Student: What is the starting design, and how does it sit on its target?
The target, UPF0102 protein Acry_2261 from Acetobacteraceae: MRNESERRAAARRRAEHRGRDAERRVAGWYAAQGFVVLAQRLRTAAGELDLVVADRTTLVFVEVKARNALRSAIESVAPRQRRRLVAAAAIVLAGQPDWGRAETRFDVVLLVGDDVHAIRDAFRADDP
The starting design, a 64-residue minibinder: PPGSYEERKKKALEEIVEEAEAGNFNLDVFEEIVKKYDLEEQKQDVFDSAILILIKKGLLEKVP

Predicted starting complex, target first:
């Protein structure tokens, strides 16, 4: 590393690589549980969804967040962010009605260092 | 307001652990407890503490 700017750029690239690895691990983890991965990094008019998976009964919208970016983790599931995620999910279902299931669920997955932890059913669409 | 920040945070974390042990922890429960103890302005600090405690106690599911 020749200077501070180059060291910072290399650190950002490594962090991005770890984030992509975590997303692949998370997608694989849902697949191993019998979910089909329907989409990754799906853009909607209400924003981007990180991962959409489903099994026979449940459609799951999964958000993957780095905990070491501390202020972003809880704000990513703050009430306004929940409204964004619910709106994006509604747009997806309107455009892809075949993805609908009896249940819809929102999961949050946290990247803590190199470890990944999941909060299943992190919040409900109808909750205040 | 009743109790110092440290006292309110300790009680909030105890309730969070109790909910997680009962299988009831999620972010809605977290926010309800934060509101109950008047910790909304320090929500990020409480969340970070809670997550570390839950991980140490094996109460937060690990993705392999």
């Amino acid at each position: 590393m020749r200077n501070e700017s180059e060291r910072r750029a290399a650190a950002r690239r490594r962090a991005e690589h770890r984030g992509r690895d975590a997303e692949r691990r998370v997608a694989g983890w849902y697949a191993a549980q019998g979910f089909v991965v329907l989409a990754q990094r799906l853009r909607t008019a209400a924003g981007e969804l990180d991962l959409v998976v489903a099994d026979r009964t449940t459609l799951v919208f999964v958000e993957v967040k780095a905990r070491n970016a501390l202020r972003s983790a809880i704000e990513s599931v703050a009430p306004r962010q929940r409204r964004r995620l619910v709106a994006a999910a509604a747009i997806v279902l309107a455009g892809q009605p075949d993805w609908g299931r009896a249940e819809t669920r929102f999961d949050v997955v946290l990247l803590v260092g190199d470890d990944v932890h999941a909060i299943r059913d992190a919040f409900r669409a109808d909750d205040p | 307001p009743p109790g110092s920040y440290e006292e309110r945070k300790k009680k909030a974390l105890e309730e969070i652990v109790e909910e997680a042990e009962a299988g009831n922890f999620n972010l809605d429960v977290f926010e309800e407890i934060v509101k109950k103890y008047d910790l909304e302005e320090q929500k990020q600090d409480v969340f970070d503490s809670a997550i570390l405690i839950l991980i140490k106690k094996g109460l937060l599911e690990k993705v392999p």

Tutor: Binder Leu27 and Asp28, in helix 2, lie against target Ala122 and Phe123, while Asp28 and Glu31 form salt bridges with target Arg82. Helix 3 covers target Leu70, Ile74 and Leu110. The binder's tail runs along a target strand, hydrogen bonding backbone to backbone with Val116 and Ala118. Every structure and binding outcome here is a prediction from modeled complexes, not a measurement. We compare each mutant with the reference, the best design up to that point.

Student: What does Val63→Phe do in the binder's tail?

Tutor: Computed binding goes down sharply. Val63 rests against target Trp29 and Val116, with its backbone bonded to Arg25 and Val116. The mutant has no reliable placement, so crowding by the ring is only an inference.

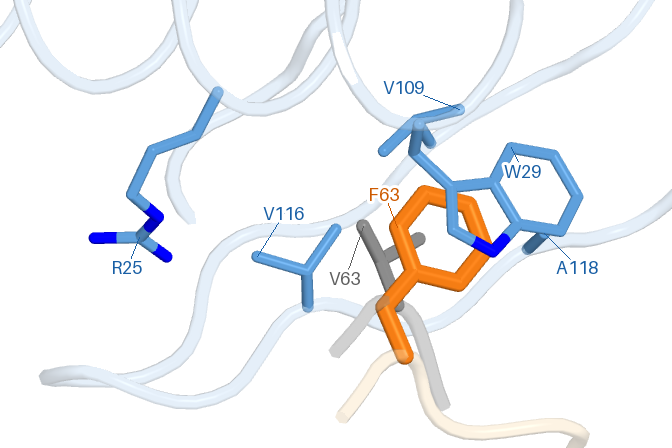
Val63→Phe near target Arg25, Trp29 and Val116, with the old side chain gray, the new one orange and target residues blue. Here and below, any dashes link polar atoms that lie close in one sampled model; the discussion ignores those that don't recur across predictions.

Student: And Ile55→Met + Leu60→Gly?

Tutor: That comes out far behind in the prediction, with no dependable binding arrangement. Both original residues cover target His117, and Ile55, in helix 3, also reaches Val112. Glycine removes a side chain and methionine is more flexible, so this patch may loosen, though either substitution could be responsible.

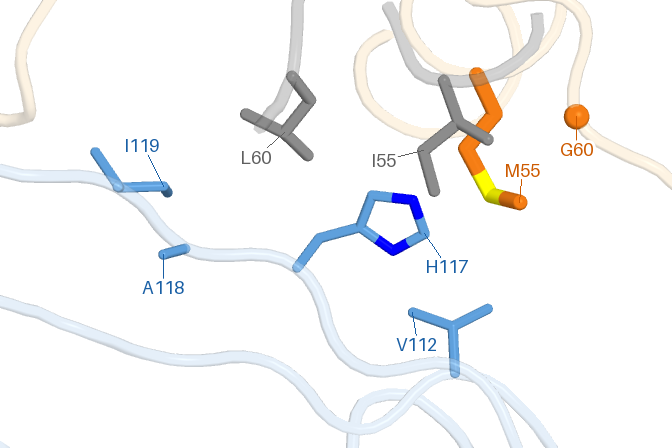
Ile55→Met + Leu60→Gly, overlaid on the reference pose, near target Val112 and His117.

Student: What about Asn26→Tyr, in the loop before helix 2?

Tutor: It is predicted to bind much more weakly. Asn26 touches target Ala122 and hydrogen bonds to the backbone of Asp121. Tyrosine may be too bulky there, but the mutant's position is too uncertain to tell.

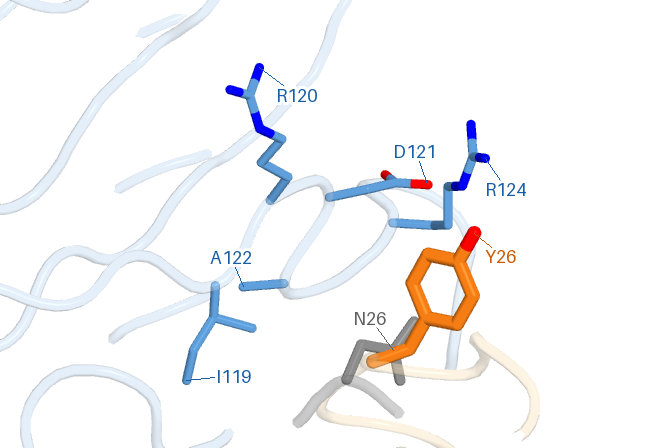
Asn26→Tyr, overlaid on the reference pose, near target Asp121 and Ala122.

Student: How does Asp28→Lys + Glu31→Arg + Leu60→Phe + Glu61→Pro fare?

Tutor: It is expected to reduce affinity greatly, and no convincing complex emerges. Binder Asp28 and Glu31 pair with target Arg82, and Glu61 with Arg120. Putting positive charges opposite Arg82 and removing Arg120's partner plausibly hurts, although the substitutions cannot be judged separately.

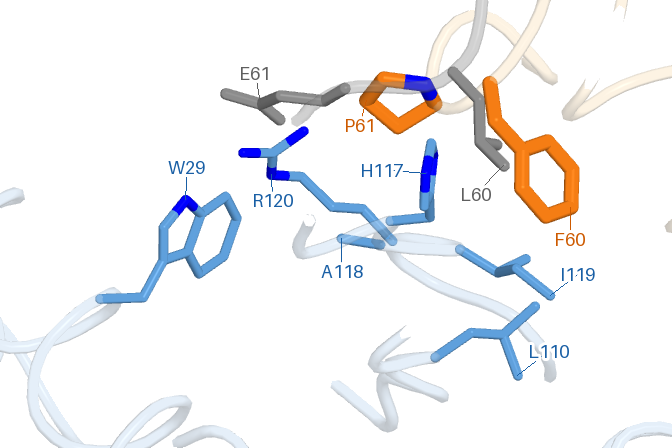
Glu61→Pro and Leu60→Phe near target Trp29, His117 and Arg120.

Student: What happens with Lys43→Leu in helix 3?

Tutor: This mutant comes out ahead in the prediction and becomes the reference. Both side chains lean on target Ile74, but leucine presumably suits that nonpolar surface better because it brings no charge. The gain comes even though binder Gln44 loses its hydrogen bond to the backbone of target Leu70.

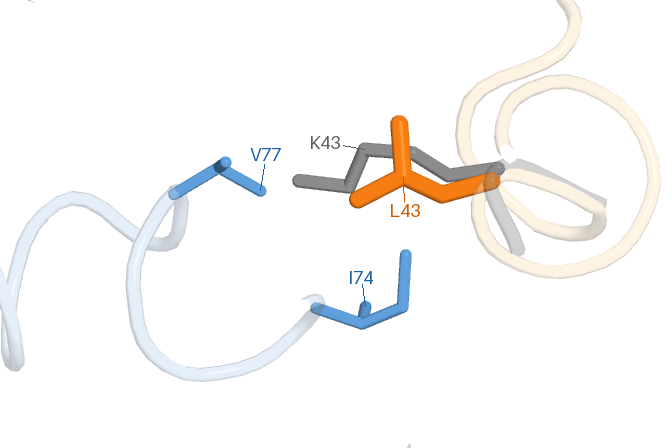
Lys43→Leu beside target Ile74 and Val77.

Student: And Asn26→Ile + Asp28→Gln + Glu31→Leu + Val63→Phe?

Tutor: Computed binding falls steeply, and the binder finds no trustworthy position. The acids facing target Arg82 are gone, as is the side chain that bonds to Asp121. Since Phe63 is very costly alone, this says little about the other substitutions.

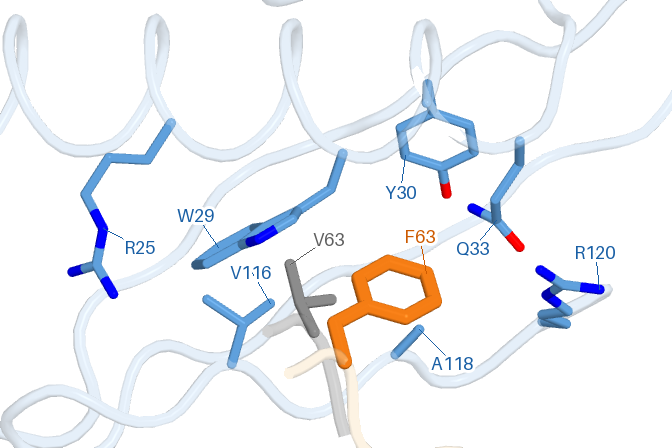
Val63→Phe near target Arg25, Trp29 and Val116.

Student: What about Leu43→Ala + Leu52→Gln, both in helix 3?

Tutor: Predicted binding is about the same, so we keep the reference. Ala43 no longer reaches target Ile74, and Gln52 gives up a marginal touch on Val112. That suggests the benefit of Leu43 owes more to removing lysine than to leucine's own packing.

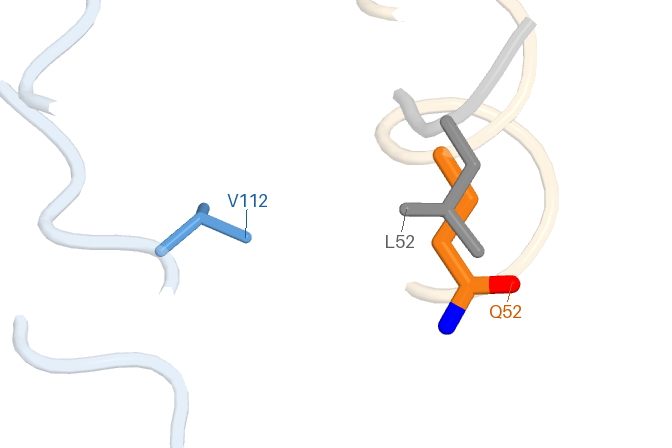
Leu52→Gln near target Val112.

Student: How does Val63→Ile compare?

Tutor: It comes out level in the prediction and is not adopted. Isoleucine keeps valine's contacts and extends to target Val109 and Ala118. The site seems to accept a slightly larger aliphatic residue without rewarding the added contact.

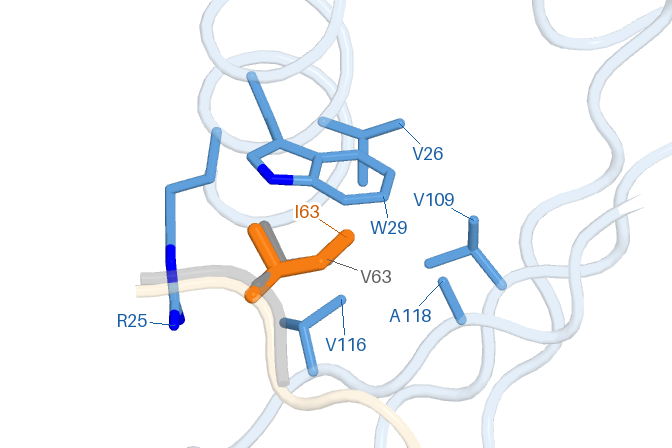
Val63→Ile among target Trp29, Val109, Val116 and Ala118.

Student: And Glu61→Pro + Pro64→Val in the tail?

Tutor: The pair is predicted to bind far more weakly. Pro61 retains a backbone bond to target Ala118 but loses the Arg120 salt bridge and the contact with Trp29, which Val64 only grazes. Binder Phe47 also leaves target Leu110. A looser hold on Trp29 and Arg120 is a likely explanation.

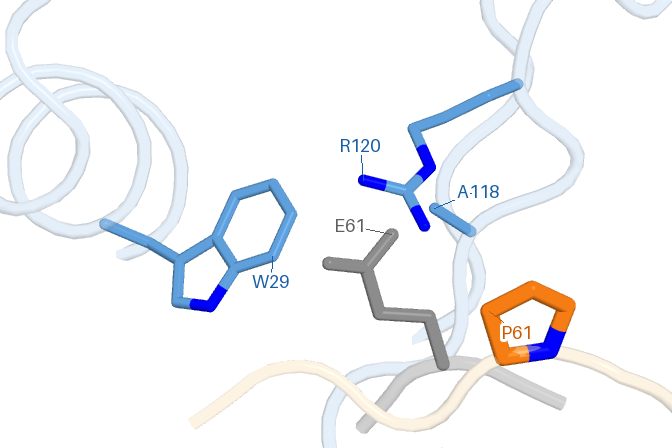
Glu61→Pro near target Trp29, Ala118 and Arg120.

Student: What does Glu61→Gln do alone?

Tutor: It is expected to reduce affinity. Glutamine has nearly the same shape and preserves both the contact with target Trp29 and the backbone bond to Ala118. Only the Arg120 salt bridge disappears, which points to the negative charge itself as useful.

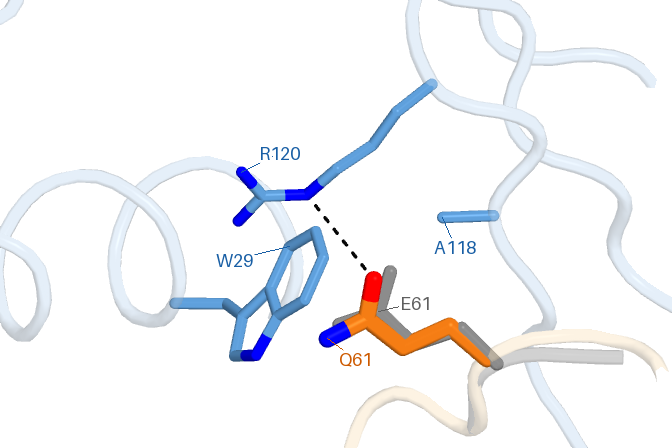
Glu61→Gln near target Trp29, Ala118 and Arg120.

Student: What about Glu31→Asp + Glu41→Asp + Asp48→Glu + Val63→Ile?

Tutor: Computed binding goes up, and all four carry into the new reference. The longer Glu48, in helix 3, still touches target Leu70 and now forms a salt bridge with Arg71. Binder Ile51 and Leu52 also settle onto Leu70, though a few contacts elsewhere lapse. Asp31 keeps the Arg82 bridge, loop residue Asp41 makes no lasting contact, and Ile63 again reaches Val109 and Ala118. As Ile63 was neutral alone, Glu48 is a plausible contributor, but it is not isolated.

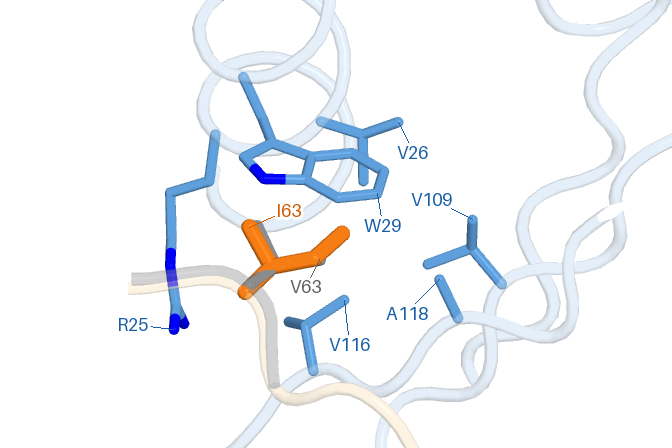
Val63→Ile among target Trp29, Val109, Val116 and Ala118.

Student: And Val29→Leu + Ile53→Leu, in helices 2 and 3?

Tutor: This one is predicted to bind more tightly and takes over as the reference. Neither position holds a contact with the target, before or after. Elsewhere, binder Phe25, Phe30 and Pro64 pick up target Ile119, Ile74 and Trp29 respectively, while other contacts fade, including the bond from Asn26 to target Asp121. Leucine favors helices and may adjust the fold, but the contacts leave the cause open.

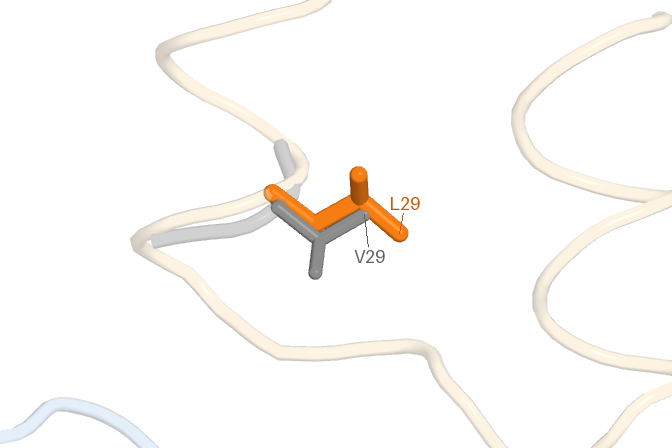
Val29→Leu, with no target residue close enough to be drawn.

Student: What if we reverse one substitution, with Asp31→Glu?

Tutor: The prediction hardly changes, and Asp31 stays. Either acid forms the salt bridge with target Arg82, so side-chain length appears unimportant here.

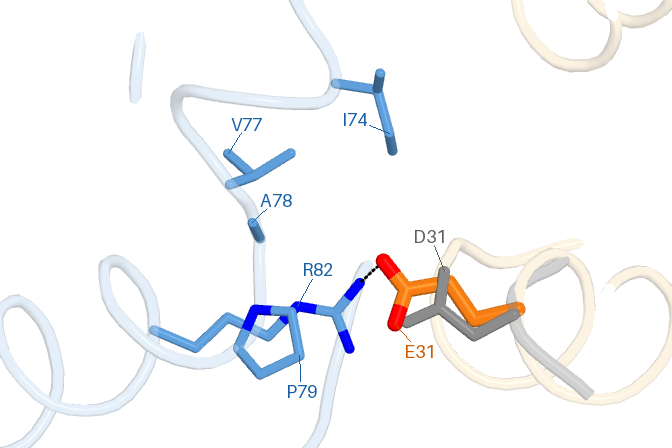
Asp31→Glu near target Pro79 and Arg82.

Student: How about Phe30→Trp in helix 2?

Tutor: Expected affinity is essentially unchanged, so the reference stands. Tryptophan loses phenylalanine's contact with target Ile74, and binder Asp28 slips from target Phe123 and Arg124, while Leu27 gains Arg82. The contacts don't explain why those losses cost so little.

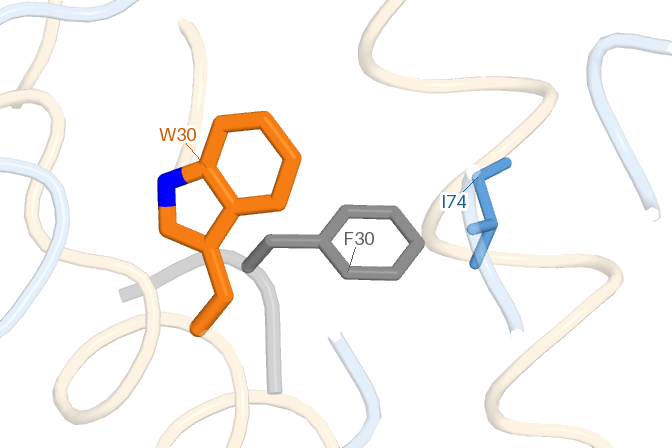
Phe30→Trp near target Ile74.

Student: And Phe25→Leu + Leu43→Arg?

Tutor: They come out behind in the prediction. Loop residue Leu25 still touches target Ile119, but Arg43 moves from Ile74 to Ala78, close to the positively charged Arg82. Binder Phe30 loses Ile74 too. Repulsion is a reasonable guess, though Leu25 may share the cost.

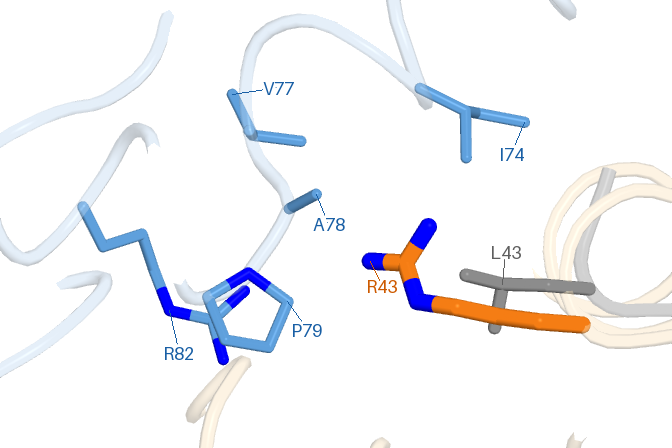
Leu43→Arg near target Ile74, Ala78 and Arg82.

Student: What does Leu27→Tyr + Phe47→His + Glu48→Asp + Leu60→Val give?

Tutor: Computed binding goes down. Tyr27 adds contacts with target Arg82, Val108 and Ile119, and Val60 stays on His117. However, His47 loses target Ala73, and the shorter Asp48 no longer reaches Arg71. Binder Asp45 also loses its salt bridge to Arg71, and Gln44 its hydrogen bond to Glu75. The losses along helix 3 may outweigh what tyrosine adds.

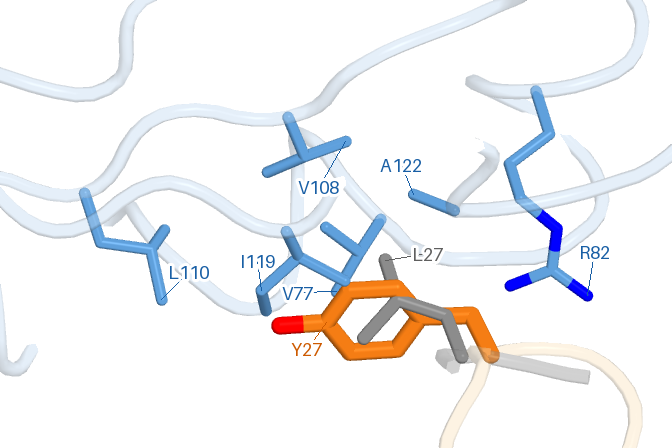
Leu27→Tyr among target Val77, Arg82, Val108, Ile119 and Ala122.

Student: And Leu43→Glu + Ile63→Leu?

Tutor: The mutant is predicted to bind more weakly. Glu43 still touches target Ile74, and Leu63 keeps Trp29, Val116 and Ala118, so the contacts offer no clear explanation. A charge against Ile74 may be unfavorable, or leucine's different branching may fit the tail site less well.

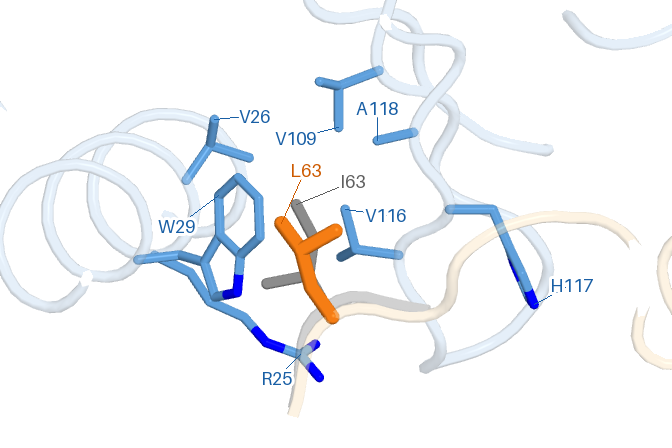
Ile63→Leu among target Trp29, Val116 and Ala118.

Student: What about Phe25→Trp + Asn26→Arg + Leu43→Tyr + Glu61→Gly?

Tutor: That comes out well behind in the prediction, a large loss. Trp25 keeps target Ile119, but Arg26 sits near the like-charged Arg124, Tyr43 leaves Ile74, and Gly61 gives up Trp29 and Arg120. Binder Asp28 also loses its hold on target Arg82, Phe123 and Arg124. Several anchors weaken together, so no single cause stands out.

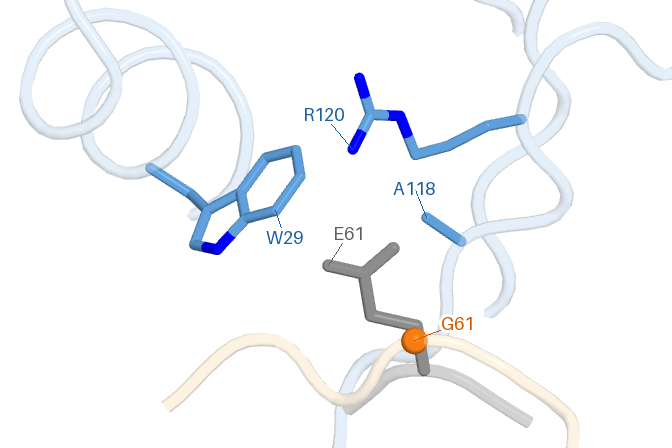
Glu61→Gly near target Trp29, Ala118 and Arg120.

Student: And Glu61→Lys?

Tutor: It is expected to reduce affinity. Lysine keeps the contact with target Trp29 and the backbone bond to Ala118 but cannot pair with Arg120, and binder Ile63 loses Ala118. As with glutamine, the missing salt bridge is the likeliest reason.

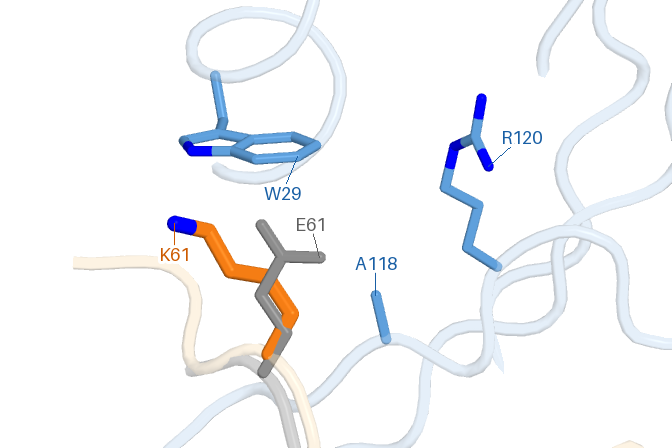
Glu61→Lys near target Trp29, Ala118 and Arg120.

Student: Which design is best overall?

Tutor: The one carrying Val29→Leu + Glu31→Asp + Glu41→Asp + Lys43→Leu + Asp48→Glu + Ile53→Leu + Val63→Ile. It comes out far ahead of the start in the prediction, with a confidently modeled interface.
Its sequence: PPGSYEERKKKALEEIVEEAEAGNFNLDLFDEIVKKYDLEDQLQDVFESAILLLIKKGLLEKIP

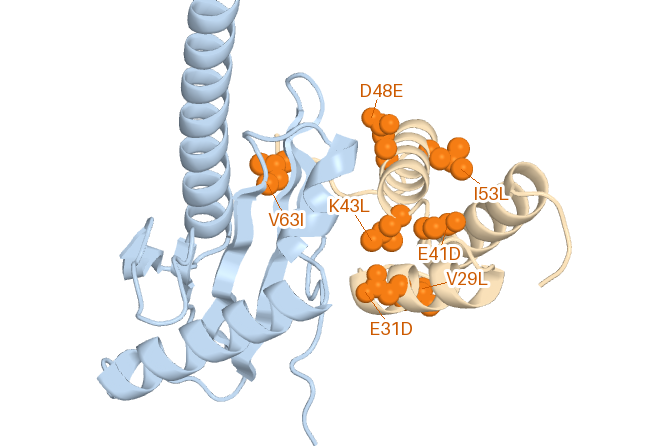
The final complex, with the target pale blue, the binder pale orange and side chains that differ from the start as orange spheres.

Student: So what does this target want from a binder?

Tutor: The predictions favor acids facing its arginines. The clearest case is binder Glu61 opposite target Arg120. The best design also pairs Asp28 and either acid at 31 with Arg82, and Asp45 and Glu48 with Arg71, though their individual worth is less certain.

Between those charges, the predictions favor nonpolar packing: binder Leu27 on target Val77 and Ala122, Phe47 on Ile74, Ile51 on Leu70 and Leu110, and Ile55 and Leu60 on His117. Position 43 does best with a modest, uncharged side chain such as leucine. The tail should keep its backbone pairing with the target strand, with valine or isoleucine at 63 beside Trp29. The predictions argue against phenylalanine at 63, tyrosine at 26 and removing the acid at 61, and, more tentatively, against positive charges near target Arg82 or Arg124.